Client: The target is the 3-deoxy-D-manno-octulosonate 8-phosphate phosphatase KdsC from Acidobacteriota.

Target sequence: MSRAVSIETKAAGIKLVLFDVDGVLTDGRVLVHSDGTESKHFSIRDGIAMVWAQRAGIRVGLLSARNSPTTLYRAQQLGVGLVHQGVSSKLATYRQILAELSLNDASVAYMGDDIVDLAVLARAGLSAAPADAVPEVRSRVDWVSRSPAGAGAARELLETILRAQALWDKVIAGYLNEPGALEPTAPMP

Starting minibinder sequence: SKEEFRKLAEARFKTVYQFKKEGNPQFAKQLKQSKEFFYREAKQYGVTKEEADKMLEEFEKKLG

Consultant: Every gain, loss or tie I describe, like every structure, is computed rather than measured.

Client: What happens with Asn24 to Tyr, in a loop of the binder?

Consultant: This mutant is predicted to bind far worse than the starting design. Asn24 only grazes the target's Pro69, and with tyrosine the binder has no reliable placement on the target. So faint a contact doesn't explain so large a loss.

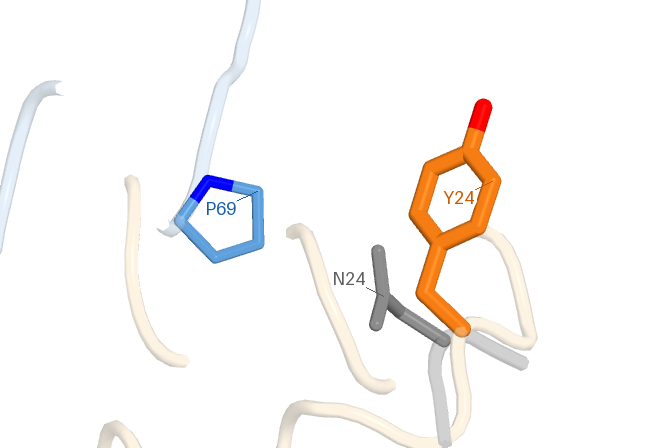
Asn24 to Tyr is overlaid on the earlier pose near the target's Pro69, with the old side chain gray, the new one orange and target residues blue. Here and below, any dashes link polar atoms that lie close in one sampled model; the discussion ignores those that don't recur across predictions.

Client: And Glu41 to His, in the binder's second helix?

Consultant: It comes out far behind in the prediction. The glutamate just brushes the target's Gly81, while the histidine mutant's position is uncertain. Again, the contacts offer no clear cause.

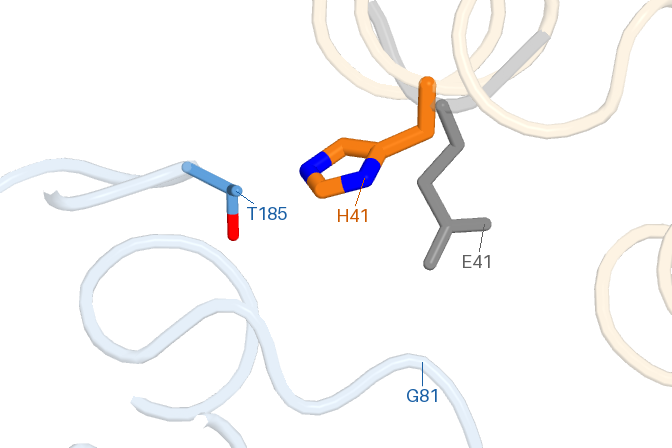
Glu41 to His is laid onto the earlier pose, with the target's Gly81 and Thr185.

Client: How about Ala11 to Thr in the first helix, with Gln33 to Phe and Phe37 to Glu in the second?

Consultant: The predicted effect is strongly negative. In the starting design, Ala11 rests against the target's His84, Gln33 against its Tyr73, and Phe37 across its Gln76, Gly79 and Gly81. The mutant yields no trustworthy complex. Glycines leave backbone exposed for a flat ring to cover, so a charged glutamate may suit that patch poorly, but the three replacements can't be judged separately.

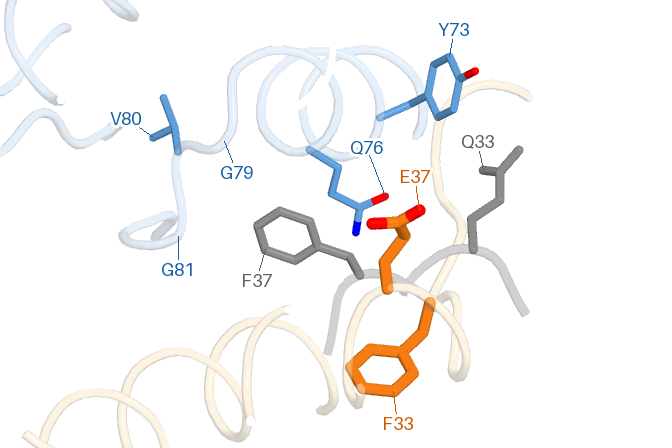
Phe37 to Glu and Gln33 to Phe are superimposed on the earlier pose beside the target's Tyr73, Gln76, Gly79 and Gly81.

Client: What comes of combining Glu4 to Ser, Phe19 to Tyr and Arg40 to Ser?

Consultant: That mutant is predicted to bind much worse. On the first helix, Glu4 forms a salt bridge with the target's Arg59 and touches its Leu101, while Phe19 nestles against its Asn67, Ser68, Pro69 and Leu72. Arg40, on the second, hardly reaches the target's Gln76. The mutant can't be placed with confidence. Losing the charge pair or forcing a hydroxyl into the ring's seat could each be costly, though neither is isolated.

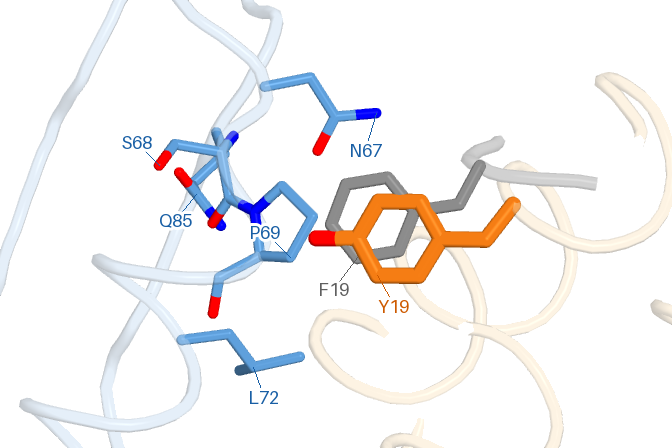
Phe19 to Tyr is shown among the target's Asn67, Ser68, Pro69 and Leu72.

Client: What does Val16 to Glu do on its own, in the first helix?

Consultant: It falls far behind in the prediction. Val16 makes only glancing contact with the target's Leu72, and the mutant has no dependable binding position. A charge may be unwelcome beside that leucine, but the contact is thin evidence.

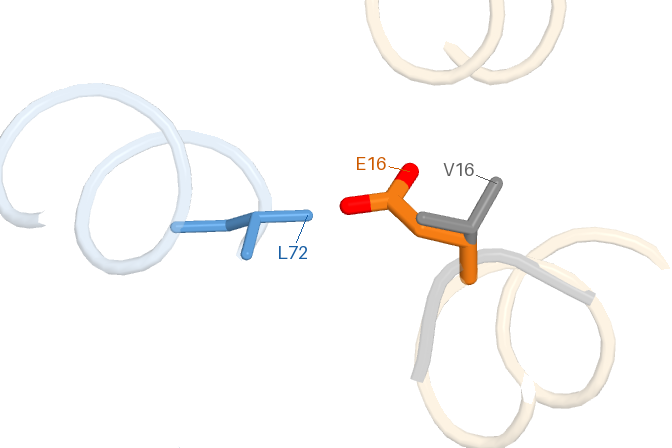
Val16 to Glu is overlaid on the earlier pose next to the target's Leu72.

Client: And its neighbour, Thr15 to Ile?

Consultant: The predicted effect is large and negative, so the starting design remains the running best. Thr15 makes a backbone hydrogen bond with the target's Asn67 and leans on its Gln85. With isoleucine, no convincing arrangement emerges. I infer that this polar spot has little tolerance for a larger side chain with no hydroxyl.

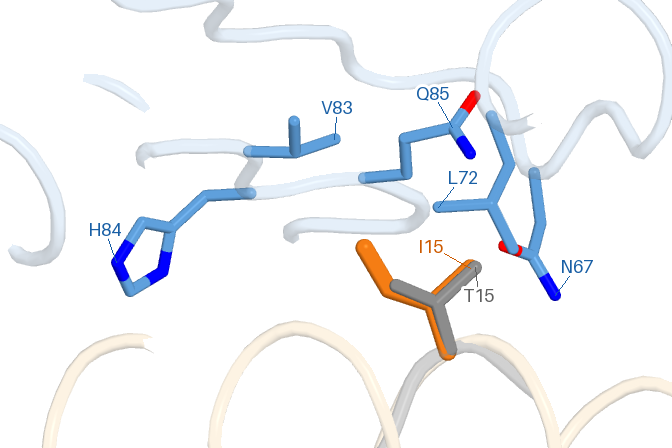
Thr15 to Ile is laid onto the earlier pose near the target's Asn67, His84 and Gln85.

Client: How does a mutant with Ala11 to Met, Glu41 to Gln and Gln44 to Leu fare?

Consultant: It is predicted to bind far worse. Of the original residues, only Ala11 sits firmly on the target, at His84. On the second helix, Glu41 skims the target's Gly81 and Gln44 has no consistent partner. The mutant's contacts are too uncertain to read. Methionine may be too big for alanine's space, although the other replacements could contribute.

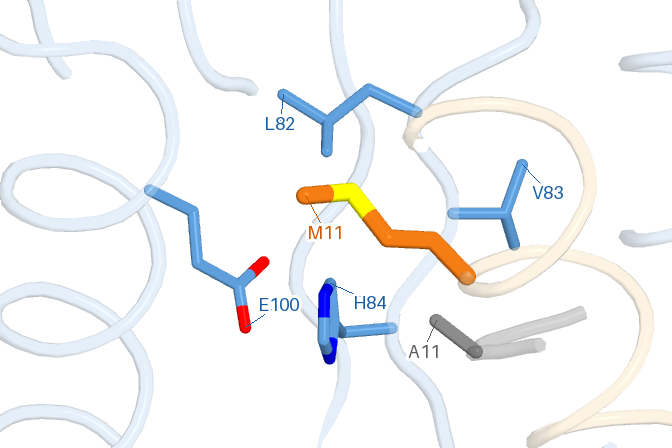
Ala11 to Met appears with the target's Leu82, Val83, His84 and Glu100.

Client: What about Lys7 to Phe, in the first helix?

Consultant: It comes out ahead in the prediction and becomes the running best. Lysine lies against the target's Glu100 alone, whereas phenylalanine also reaches its His84, Gln96 and Ile97. The ring probably fills a space between a target strand and helix, burying surface that the flexible lysine leaves open. That seems to outweigh the binder's Arg12 losing touch with the target's Val83.

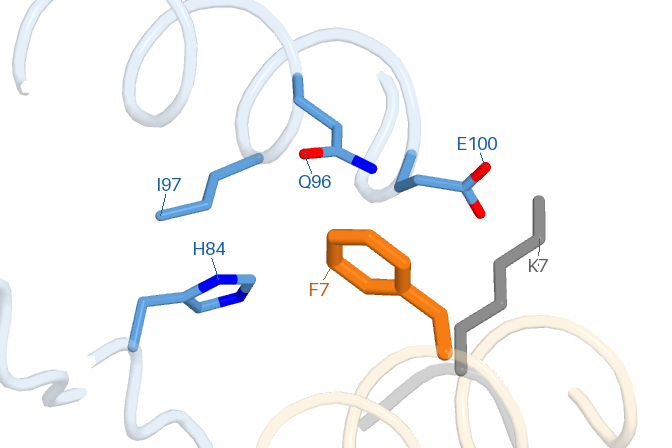
Lys7 to Phe faces the target's His84, Gln96, Ile97 and Glu100.

Client: With Phe7 carried forward, what follows from Phe19 to Gln, Gln30 to Glu and Gln33 to Leu?

Consultant: This mutant lands far behind the running best in the prediction. Beforehand, Phe19 covers the target's Asn67, Ser68 and Pro69, Gln30 meets its Pro69, and Gln33 its Tyr73. Afterwards, the binder's placement is unreliable. Removing a ring and adding a charge around the nonpolar proline is a plausible cause, but no single replacement can take the blame.

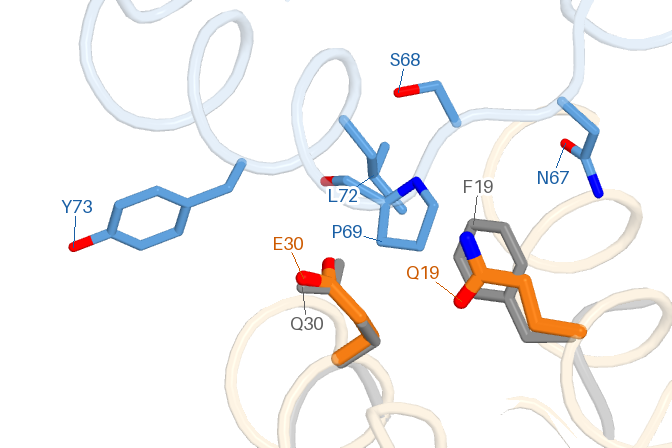
Phe19 to Gln and Gln30 to Glu are superimposed on the earlier pose by the target's Asn67, Ser68, Pro69 and Tyr73.

Client: And Gln30 to Met alone, in the second helix?

Consultant: The predicted effect is neutral, so the running best keeps glutamine. Methionine retains the contact with the target's Pro69 and adds its Leu72 and Tyr73, natural partners for a nonpolar chain. Meanwhile the binder's Gln18 loses contact with the target's Asn67, which may offset the added packing.

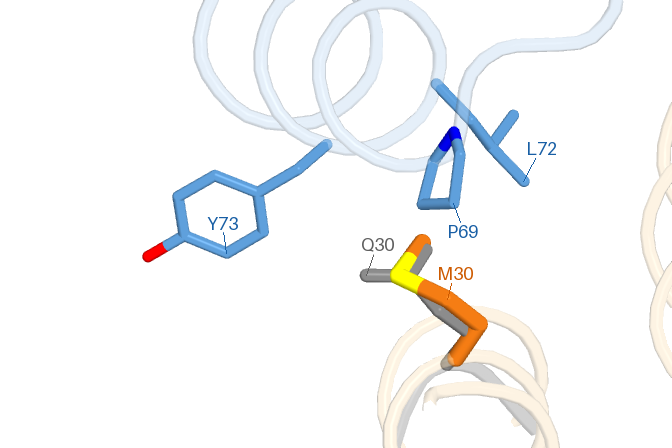
Gln30 to Met is drawn with the target's Pro69, Leu72 and Tyr73.

Client: What is the result of Thr15 to Ser?

Consultant: The mutant is predicted to bind better, and Ser15 joins Phe7 in the running best. In the preceding design, Thr15 simply rests on the target's Gln85. Serine instead engages the target's Asn67 through both a backbone hydrogen bond and an additional hydrogen bond. Dropping the methyl group while keeping the hydroxyl may allow better geometry, which also fits the poor result for isoleucine.

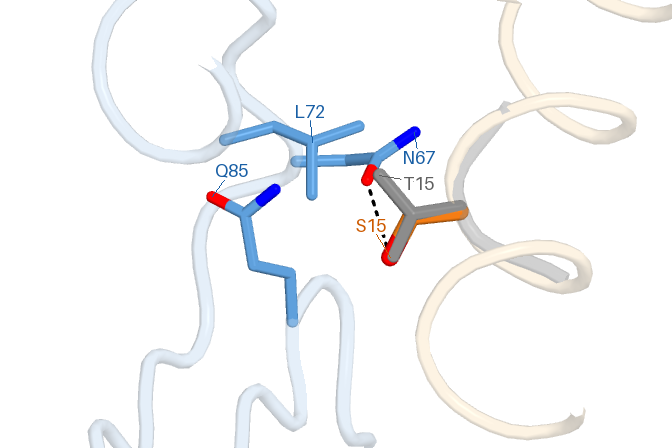
Thr15 to Ser sits near the target's Asn67, Leu72 and Gln85.

Client: How does Phe7 to Glu compare?

Consultant: It comes out behind in the prediction, so Phe7 stays. Glutamate gives up the ring's contacts with the target's His84, Gln96 and Ile97, and remains against its Glu100, another negative charge. Lost packing and repulsion probably both count, even though the binder's Arg12 regains the target's Val83.

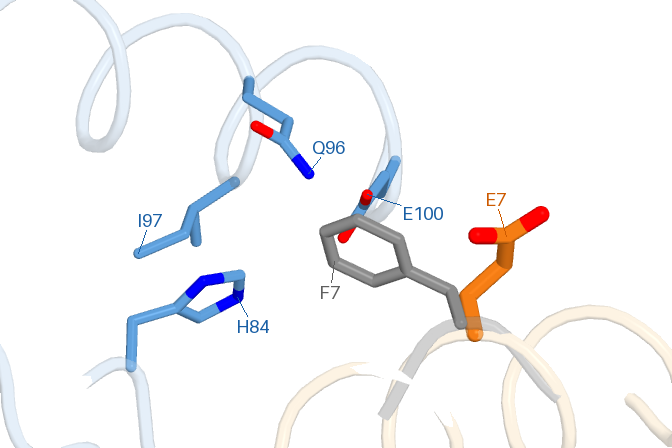
Phe7 to Glu is shown against the target's His84, Gln96, Ile97 and Glu100.

Client: What about Leu8 to Glu in the first helix, together with Gln30 to Met and Gln33 to Ile?

Consultant: The predicted effect is positive, and all three enter the running best. Glu8 keeps leucine's contact with the target's Leu82 and adds its Gly81. Met30 extends from the target's Pro69 to its Leu72 and Tyr73, and Ile33 takes over glutamine's place on that tyrosine. The binder's Ser15 also gains a hydrogen bond to the target's Gln85. Two nonpolar side chains may cover the tyrosine well together, but Met30 alone is neutral in the earlier background, so the credit belongs to the set.

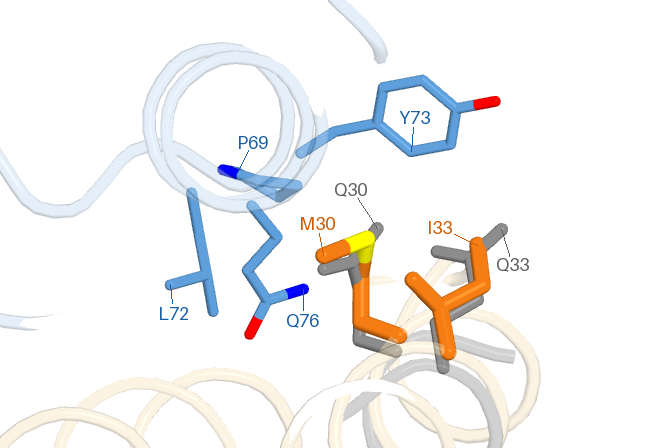
Gln30 to Met and Gln33 to Ile appear beside the target's Pro69, Leu72, Tyr73 and Gln76.

Client: From there, what does Ile33 to Leu do?

Consultant: It comes out level in the prediction, and Ile33 is kept. Both side chains lie against the target's Tyr73. They are alike in size and greasiness, so the position of the branch seems to matter little here.

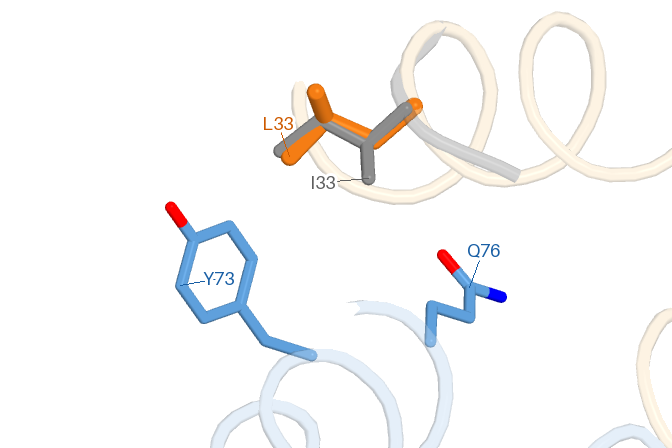
Ile33 to Leu is drawn next to the target's Tyr73 and Gln76.

Client: And the reversal, Glu8 to Leu?

Consultant: This mutant is predicted to bind about as well as the running best, which keeps Glu8. Leucine still meets the target's Leu82 but no longer its Gly81. That extra contact therefore looks dispensable, suggesting that the earlier gain comes mostly from Met30 and Ile33.

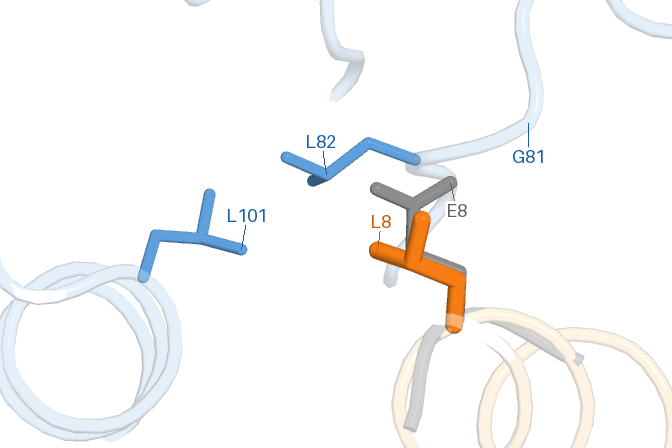
Glu8 to Leu is shown with the target's Gly81, Leu82 and Leu101.

Client: How does Phe37 to His turn out?

Consultant: Its predicted effect is negative, so Phe37 remains. Histidine holds on to the target's Gln76 but loses its Gly79 and Gly81. Elsewhere, the binder's Arg12 stops packing against the target's Gly81, Met30 leaves the target's Tyr73, and Ser34 loses its hydrogen bond to the target's Gln76. The smaller, more polar ring apparently covers the glycine loop less well and loosens the surrounding interface.

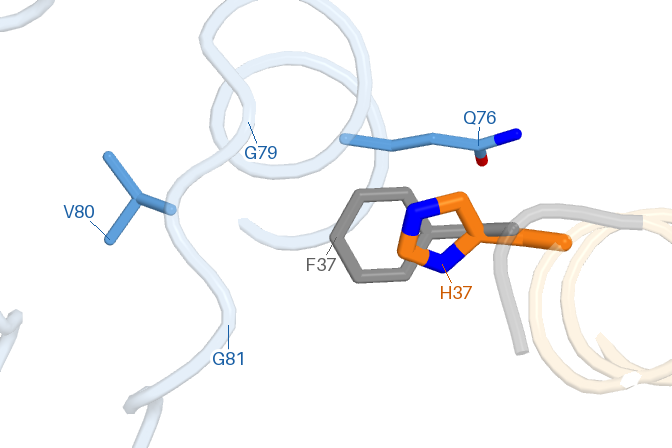
Phe37 to His faces the target's Gln76, Gly79, Val80 and Gly81.

Client: What happens with Phe7 to Lys, Glu8 to Leu and Ala11 to Ser?

Consultant: The mutant is predicted to bind worse, and none of its replacements is kept. Of the ring's target partners, Lys7 retains only Glu100, and Leu8 touches the target's Leu82 without its Gly81. Ser11 stays on the target's His84 and adds a hydrogen bond to the backbone of its Val83, which the binder's Arg12 also touches again. Since Glu8 to Leu is neutral alone and phenylalanine beats lysine in the earlier comparison, the lost ring is the likeliest cause. Serine's own effect is unresolved.

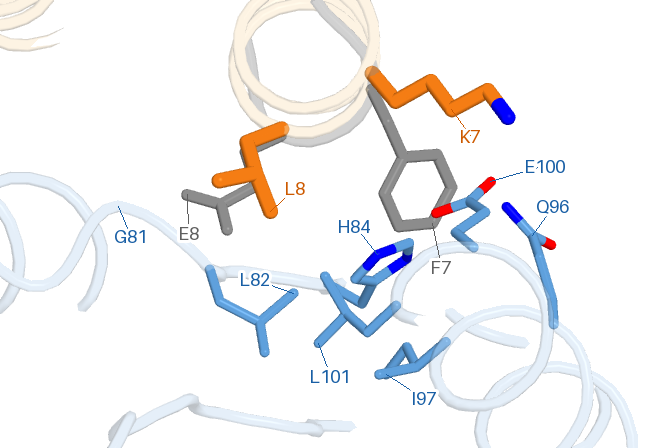
Phe7 to Lys and Glu8 to Leu appear with the target's Leu82, His84, Gln96, Ile97 and Glu100.

Client: Which design is best overall?

Consultant: The one carrying Lys7 to Phe, Leu8 to Glu, Thr15 to Ser, Gln30 to Met and Gln33 to Ile. It is predicted to bind far better than the starting design, with a confidently modelled interface.

Its sequence is: SKEEFRFEAEARFKSVYQFKKEGNPQFAKMLKISKEFFYREAKQYGVTKEEADKMLEEFEKKLG

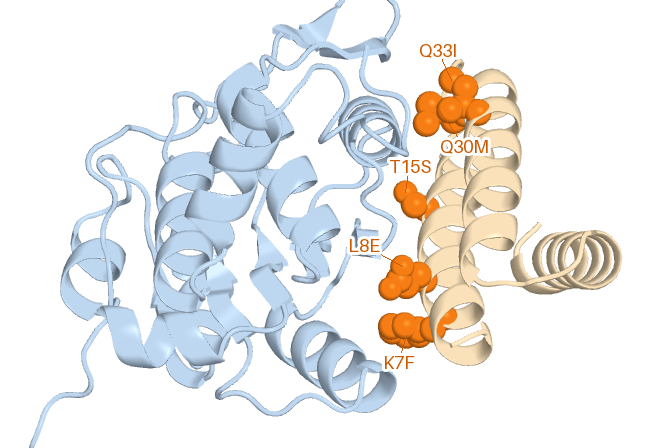
The whole final complex shows the target in pale blue and the binder in pale orange, with side chains that differ from the start as orange spheres.

Client: So what does this target want from a binder?

Consultant: The predictions favor phenylalanine at binder position 7, against the target's His84, Gln96, Ile97 and Glu100, and at 37, over its Gly79 and Gly81. At 15 they favor a small hydroxyl side chain that can hydrogen bond to the target's Asn67 and Gln85. Around its Tyr73 they favor a nonpolar pair, methionine at 30 with isoleucine or leucine at 33. Position 8 accepts glutamate or leucine.

The best design also retains Phe19 on the target's loop from Asn67 to Pro69, Glu4 paired with its Arg59, and the small Ala11 against its His84, though these are only ever changed in combinations. The binder's Arg12 and Ser34 supply hydrogen bonds whose value is untested.

The predictions argue against a charge at 7, isoleucine at 15 and histidine at 37. They also disfavor glutamate at 16, tyrosine at 24 and histidine at 41, so a residue with little target contact is not necessarily safe to replace.